A surface that sets methionines and aromatic rings among charged side chains poses a double problem: a binder has to cover the nonpolar groups without stranding the charges beside them. The target here was such a surface, on a DNA-binding transcriptional regulator of the MerR family.

Target sequence: MSYTISEVAKMMGIKPSALRYYDKEDLLPDVKRVNGIRIFEDKDFGWLRVLSCLKNTGMPISKIKKYVQLAQLGDESLEERYELIKEQRENVQKQIDQLNYYMQELDYKDWYYQTAIKYGSEEVVKSKIHYASMEPDKIPKLDDELEVTKH

Starting minibinder, 92 residues: GLEEAKERLRRIFEKVKTPDDLEKVDLSEAIAAINQDPDLRDKAIEEAAKLLKEKIGVGKDDEEKIKAIRAFLFSVANQIGNERAMDAALKI

Structure prediction before any mutation:
Amino acid sequence: MSYTISEVAKMMGIKPSALRYYDKEDLLPDVKRVNGIRIFEDKDFGWLRVLSCLKNTGMPISKIKKYVQLAQLGDESLEERYELIKEQRENVQKQIDQLNYYMQELDYKDWYYQTAIKYGSEEVVKSKIHYASMEPDKIPKLDDELEVTKH
Amino acid sequence: GLEEAKERLRRIFEKVKTPDDLEKVDLSEAIAAINQDPDLRDKAIEEAAKLLKEKIGVGKDDEEKIKAIRAFLFSVANQIGNERAMDAALKI
């Protein structure tokens, strides 16, 4: 069965501009043109998934092109293709670790705003935090945060 | 099991009569039904296709109706991220 760029984009949940980019950069060597129009077939979806994964995880275009060229060589390039994938897995792990670090700041802000909403005041929260002793990525302990004396 | 997934799919597709009705289907419920047994996702896609072909009335040479069902089930399988389920959708 055959598909247009618009149909493939919808089926894969990606922008049509991403497919046009793949075409422009010669990442679609086996996708046909019929009367100047790209026509995708069922066999093309596996390749598109790989390209989308590599691009969206930040693999440089030069390495994506190398991966495409190696894939065309068949089994003789298996080890080289594996090394590119292994490197990309490591890069993705670094991205995961960095996002986990940023999540600590958001966890603090989540606590901060929930507390400020509870008291109706940011100033009340700020007065209870000893900023000089606090790491930016840690949620402070609120032991002894008893508000019965405030009227 | 596959029989429980088929029953859920029957309920999910109950109001489907035309290819356009596929846009009204609760996608998260369809994903959950197909994803119910990780080992049977491809078979669940096949059963979903049979149900939708019956509900929509797909005849011989009904390429546009088959394409709509395939596109819908492929989008479900793609959101699951399962290659076997996506391949099953493309064989519809």

Every structure and outcome below was computed, and none was measured at the bench.

At the start, binder helix 5 laid Ala71, Phe74 and Asn78 against the patch formed by target Met11, Met12 and Phe45, while its Lys67 and Arg70 reached the target's N-terminal loop and nearby acids. From helix 6, Met86 met target Arg49, and Leu90 met target Asp42 and Phe45. Glu23, in helix 2, paired with target Lys10.

In the p.Arg70Met variant, the binder's predicted hold on the target was far weaker. Arg70 had rested against target Met1, hydrogen-bonded to target Tyr3 and formed a salt bridge with target Asp42. With methionine, the binder could not be placed reliably. A long but uncharged side chain apparently could not stand in for those polar interactions.

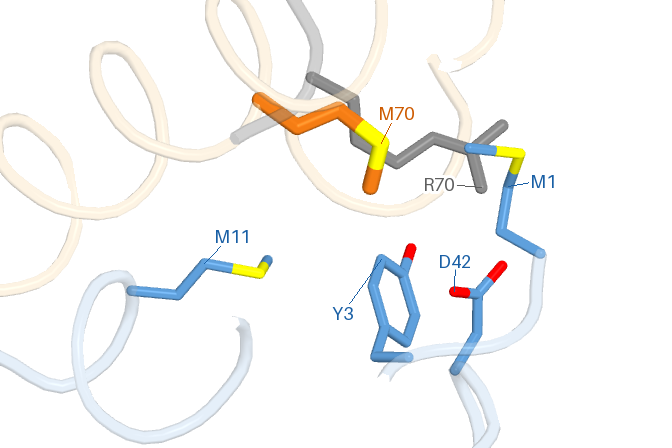
The p.Arg70Met site, with the old side chain in gray, the new one in orange and target Met1, Tyr3, Met11 and Asp42 in blue. These views use one predicted model apiece and draw its polar contacts as dashes; the text counts only contacts that most of the models share.

The p.Lys67Leu variant was predicted to bind less strongly. Lys67 had lain along target Met1 and Tyr3, its amine engaging the backbone of target Ser2 and the carboxylate of target Glu7. Leucine still touched target Tyr3 and Glu7 but could make neither polar bond, and the bridge from Arg70 to target Asp42 went too. The lysine may have helped hold its neighbor in register.

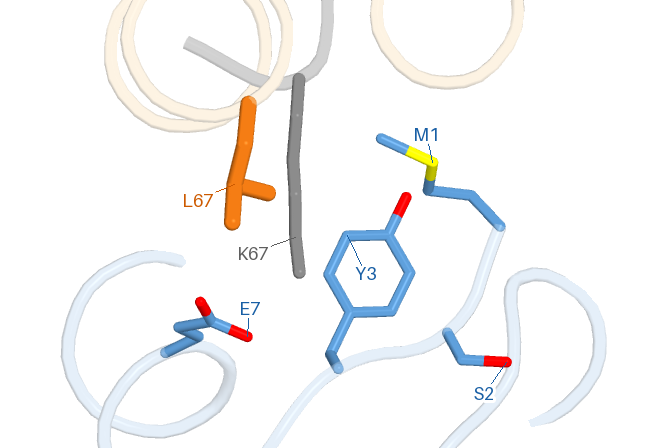
The p.Lys67Leu edit beside target Met1, Ser2, Tyr3 and Glu7.

The p.Glu23Asp/p.Arg70Lys/p.Met86Gln design was predicted to bind more avidly than the parent, and replaced it. Asp23 kept the bridge to target Lys10, and Lys70 kept target Met1 and Asp42, though not the hydrogen bond to target Tyr3. Gln86 hydrogen-bonded to target Arg49, where methionine had only packed. An amide plausibly suited that guanidinium better, but the gain belonged to the edits as a group.

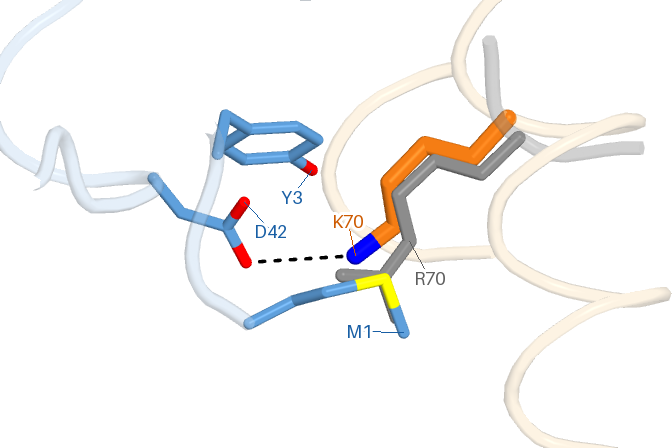
The p.Arg70Lys edit with target Met1, Tyr3 and Asp42.

There was reason to expect that p.Glu63Ala/p.Ser75Pro weakened binding. Both helix 5 positions only grazed the target, before and after. The losses lay elsewhere: Asp23 parted from target Lys10, Lys70 from target Met1 and Ala71 from target Met11. Proline lacks the amide hydrogen that a helix relies on, so a distortion of helix 5 was a reasonable suspicion.

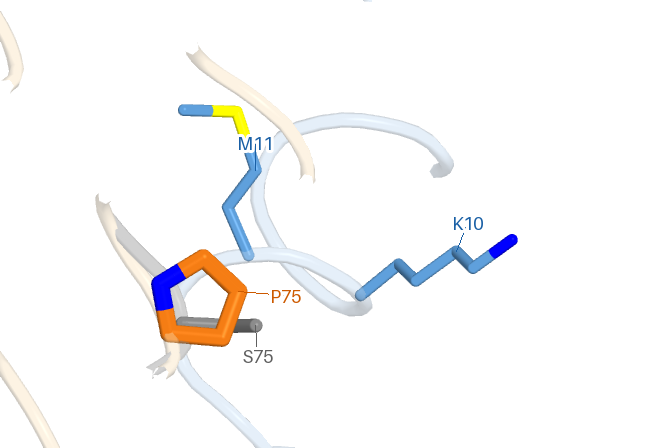
The p.Ser75Pro edit near target Lys10 and Met11.

Introducing p.Asp23Ala/p.Phe74Ala/p.Glu83Pro was predicted to lower binding sharply. In the parent, Asp23 had paired with target Lys10, Glu83 with target Arg49, and the Phe74 ring had covered target Met11, Met12 and Phe45. No credible complex emerged without them. Lost charges, a lost ring and a proline in helix 6 could each have contributed.

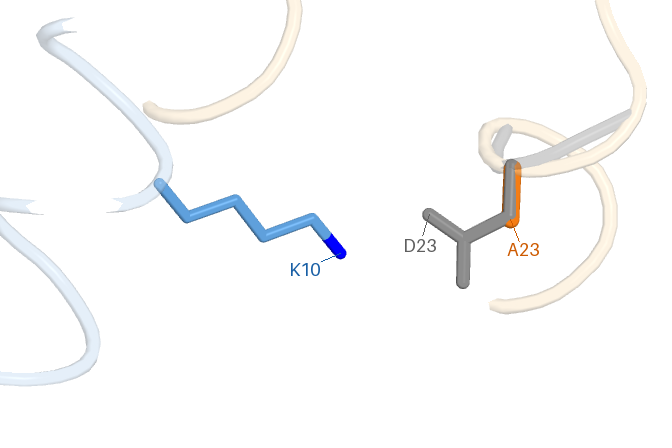
The p.Asp23Ala edit and target Lys10, with the variant superposed on the parent's pose.

Modeling suggested that, with p.Phe74Ala/p.Asp87Glu, the binder lost much of its affinity. The ring was again removed from the target's nonpolar patch, and Asp87, which had bridged from helix 6 to target Arg49, grew by a methylene. The binding mode became uncertain. The recurrence pointed toward Phe74, since alanine could hardly fill its space, although that edit was never made alone.

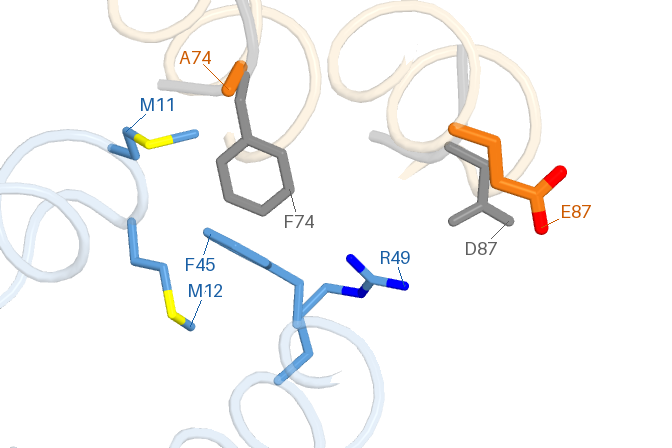
The p.Phe74Ala/p.Asp87Glu edits with target Met11, Met12, Phe45 and Arg49.

In the p.Phe74His/p.Leu90Phe variant, the computed hold on the target was much weaker. Histidine offered a smaller, more polar ring to target Met11, Met12 and Phe45, while phenylalanine added bulk where Leu90 had leaned on that same Phe45. With no dependable arrangement to inspect, misplaced polarity and crowding both remained possible causes.

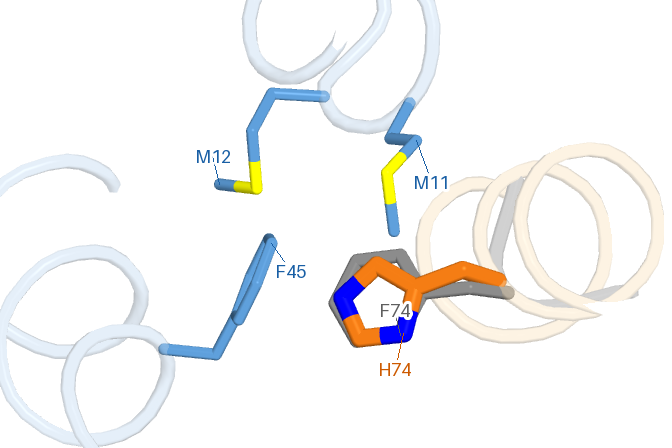
The p.Phe74His edit overlaid on the parent's pose, with target Met11, Met12 and Phe45.

The p.Lys67Leu/p.Glu83Gln variant was expected to bind less strongly. Leu67 still lay against target Met1 and Tyr3, and Gln83 against target Arg49. What disappeared was the hydrogen bond to target Ser2 and the salt bridges from these positions to target Glu7 and Arg49. As with the lone leucine edit, packing seemed a poor substitute for paired charges.

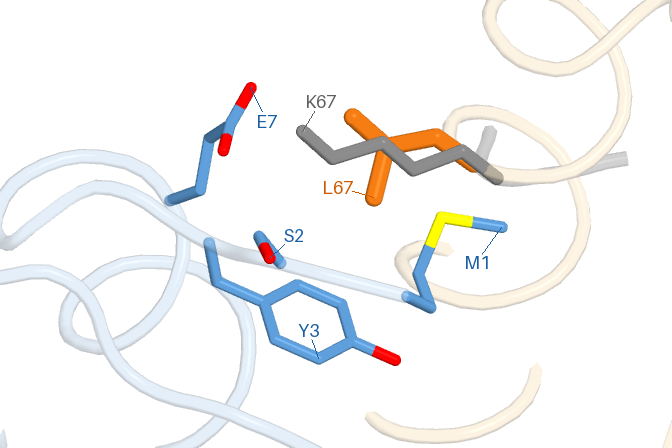
The p.Lys67Leu edit among target Met1, Ser2, Tyr3 and Glu7.

The p.Ile31Val/p.Asn78Phe design was predicted to bind more avidly than the parent, and was carried forward. Asn78 had hydrogen-bonded to the backbone of target Met12; Phe78 instead packed against that methionine and target Ser52, while Phe74 gave up its own contact with the methionine. Position 31, in helix 3, made no persistent contact either way. Wider nonpolar cover was the likelier explanation, though an indirect effect of valine could not be excluded.

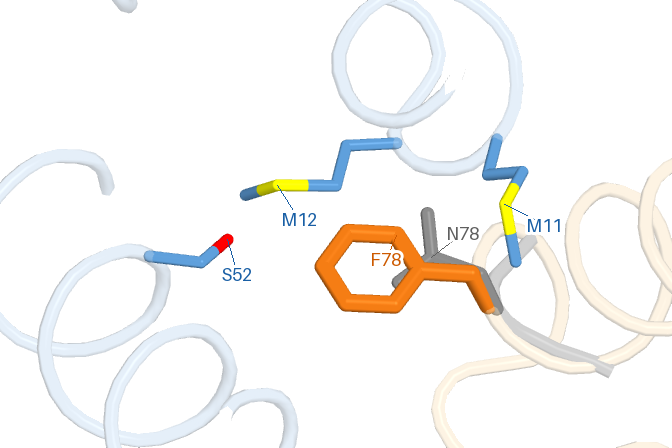
The p.Asn78Phe edit with target Met11, Met12 and Ser52.

There was reason to expect that p.Ser75Asp/p.Phe78Tyr/p.Gln86Met made binding far weaker. Ser75 had by now settled against target Met11, an unfriendly neighbor for a carboxylate. Tyrosine added a hydroxyl to the ring beside target Met12 and Ser52, and methionine removed the amide that had bonded to target Arg49. The complex was too poorly defined to apportion the loss.

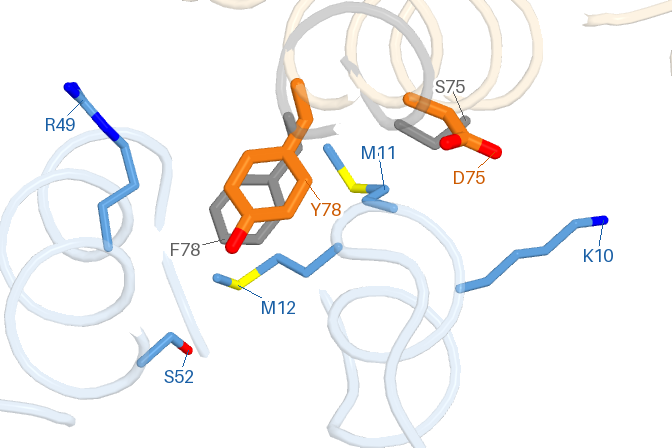
The p.Ser75Asp/p.Phe78Tyr edits with target Lys10, Met11, Met12, Arg49 and Ser52.

Introducing p.Leu90Arg was predicted to lower binding. Leucine had touched target Phe45, whereas arginine lay against target Asp42 without forming a salt bridge. Glu83 and Asp87 lost their bridges to target Arg49, and Ala71 left target Met11. New packing, of Ile66 on target Met1 and Phe78 on target Met11 and Phe45, did not compensate. The long cation may have disturbed the seating of helix 6.

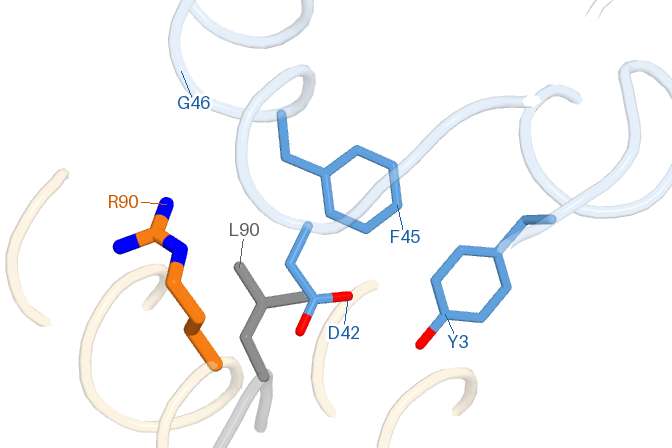
The p.Leu90Arg edit with target Tyr3, Asp42, Phe45 and Gly46.

Modeling suggested that, with p.Ala71Ile, the binder gained affinity, and this design became the parent. Alanine had reached only target Met11. Isoleucine kept that contact and extended to the target's Tyr3, Glu7 and Lys10. Since the edit stood alone, the credit was its own. It presumably filled spare room, helped by the fact that even glutamate and lysine have aliphatic stems to pack against.

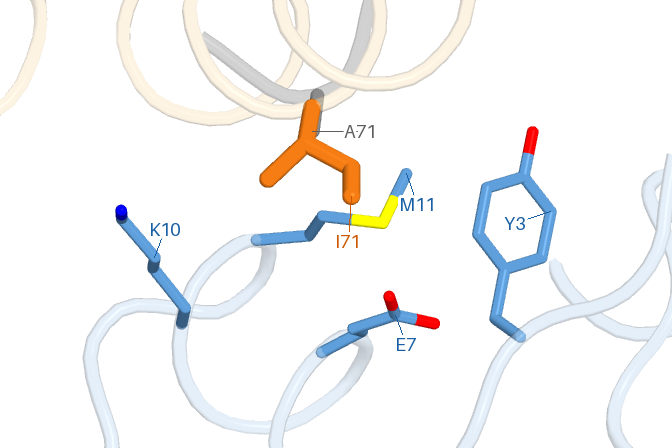
The p.Ala71Ile edit with target Tyr3, Glu7, Lys10 and Met11.

In the p.Asp23Glu/p.Phe78Asn/p.Gln86Met variant, the modeled hold on the target was weaker. Each edit restored a starting residue. Glu23 kept the bridge to target Lys10, Asn78 touched target Met12 and bonded to its backbone, and Met86 traded a hydrogen bond to target Arg49 for packing. Phe74 regained target Met12, while Ser75 lost target Met11. The recovered backbone bond apparently did not repay what was given up.

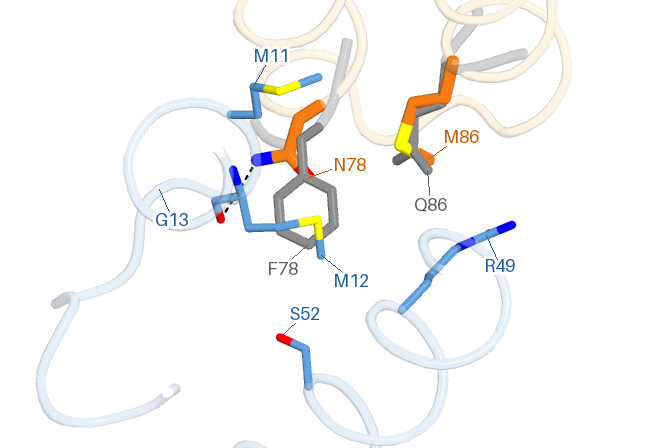
The p.Phe78Asn/p.Gln86Met edits with target Met11, Met12, Gly13, Arg49 and Ser52.

The p.Lys67Glu/p.Lys70Ile variant was expected to bind far less strongly. The parent's lysines had paired with target Glu7 and Asp42 and hydrogen-bonded to the target's N-terminal loop, where Lys70 now reached target Tyr3. Reversing one charge and deleting the other left no trustworthy docking, as might be expected of an acid facing an acidic surface.

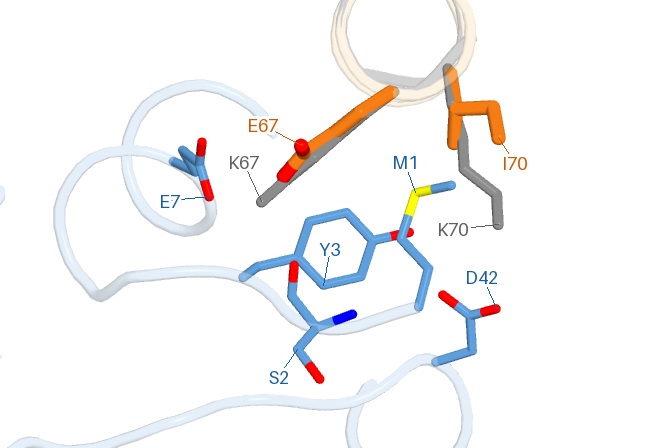
The p.Lys67Glu/p.Lys70Ile edits superposed on the parent's pose, with target Met1, Ser2, Tyr3, Glu7 and Asp42.

The p.Lys70His/p.Gln86Asp/p.Asp87Trp design was predicted to bind much less avidly than the parent. His70 preserved the contacts with target Met1 and Tyr3 but, being shorter and mostly neutral, was ill suited to target Asp42, and that bridge vanished. Neither Asp86 nor Trp87 held on to target Arg49, despite the aspartate's complementary charge. Phe78 spread onto the target's Met11, Phe45 and Leu48 as Ser75 and Leu90 lost their packing. Extra contact for the ring seemingly could not rescue the missing polar links.

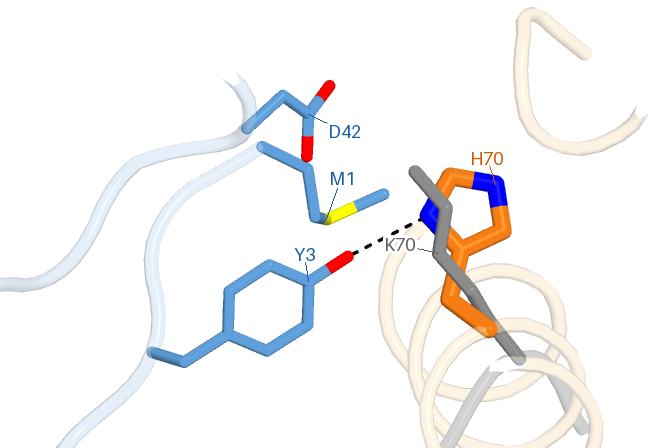
The p.Lys70His edit beside target Met1, Tyr3 and Asp42.

There was reason to expect that p.Ile66Lys/p.Ser75Thr/p.Asp87Glu made binding weaker. Position 66, in helix 5, lost its glancing contact with target Met1, and Thr75 only brushed target Lys10 and Met11, where serine had packed on the methionine. Glu87 failed to keep the bridge to target Arg49, suggesting that side-chain length mattered there as well as charge.

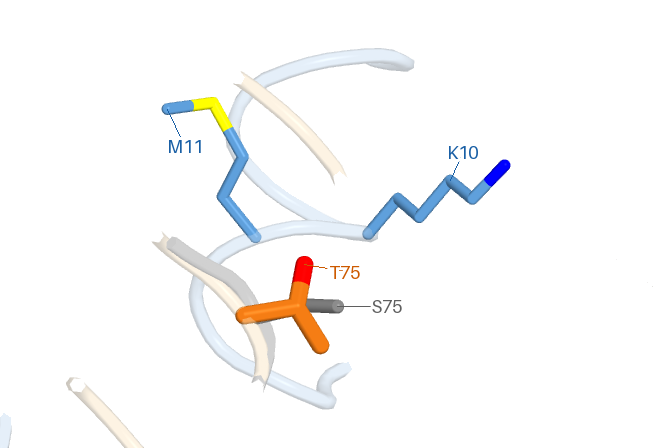
The p.Ser75Thr edit near target Lys10 and Met11.

Introducing p.Asp23Glu was predicted to leave binding about the same, and the parent was retained. Either acid bridged to target Lys10, whose flexible side chain could presumably absorb the difference. This implied that the earlier loss on restoring starting residues had come from position 78, position 86 or both.

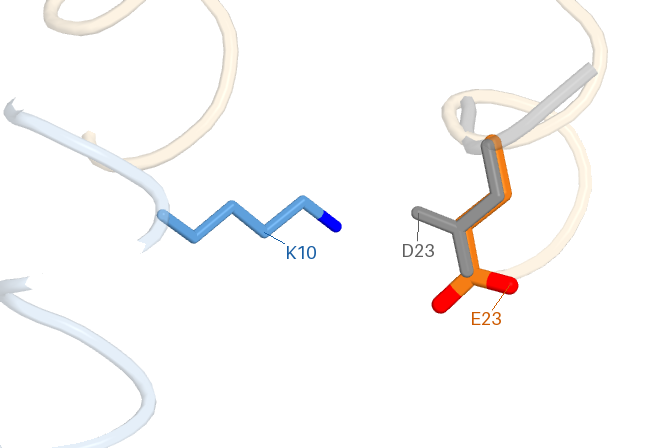
The p.Asp23Glu edit opposite target Lys10.

Modeling suggested that, with p.Lys67Tyr/p.Leu90Phe, the binder lost a great deal of affinity. Tyrosine could not reproduce the lysine's salt bridge to target Glu7, and phenylalanine again enlarged the side chain facing target Phe45. No convincing placement was found. Every other replacement of Lys67 had accompanied a loss, but so had the earlier Phe90, and either edit could have been responsible.

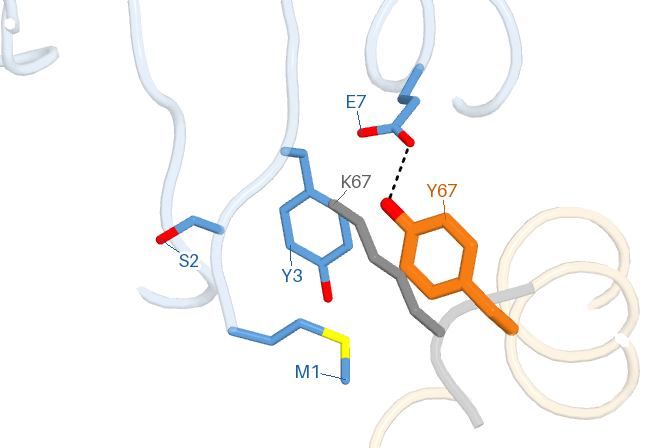
The p.Lys67Tyr edit with target Met1, Ser2, Tyr3 and Glu7.

The best design overall therefore carried p.Glu23Asp/p.Ile31Val/p.Arg70Lys/p.Ala71Ile/p.Asn78Phe/p.Met86Gln. Its interface was modeled with confidence, and it was predicted to bind far better than the starting minibinder.

Final sequence: GLEEAKERLRRIFEKVKTPDDLDKVDLSEAVAAINQDPDLRDKAIEEAAKLLKEKIGVGKDDEEKIKAIKIFLFSVAFQIGNERAQDAALKI

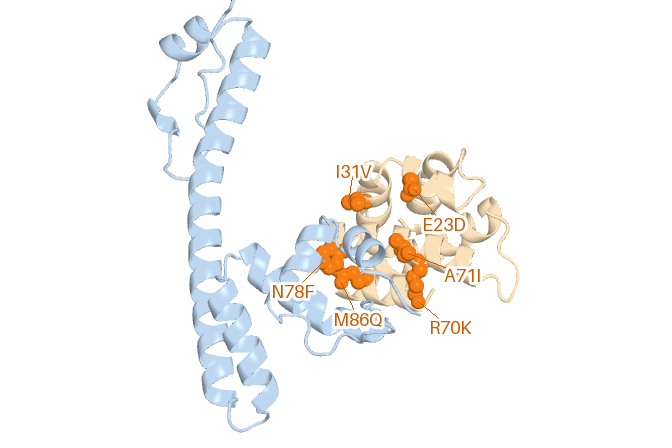
The whole final complex, with the target in pale blue, the binder in pale orange and the side chains that differ from the start as orange spheres.

The predictions favored a binder with a nonpolar face on helix 5 and matched charges around it. That face comprised Ile71 against the target's Tyr3, Glu7, Lys10 and Met11, Phe74 over target Met11 and Phe45, a small Ser75 beside target Met11, and Phe78 on target Met12. Of these, only the isoleucine's benefit was isolated. Around them, the preference was for long cations at binder positions 67 and 70, facing target Glu7 and Asp42, and either acid at 23 for target Lys10. On helix 6, the favored set was Glu83, Gln86 and Asp87 around target Arg49, with Leu90 against target Phe45.

The clearest things to avoid were nonpolar replacements for the cations at 67 and 70, and arginine at 90. On the less direct evidence of combined edits, the predictions also disfavored prolines in the contacting helices, a small or polar residue at 74, a charged or branched one at 75, a longer one at 87 and an aromatic one at 90. In these predictions, added packing helped where the surrounding salt bridges survived, and did not make up for losing them.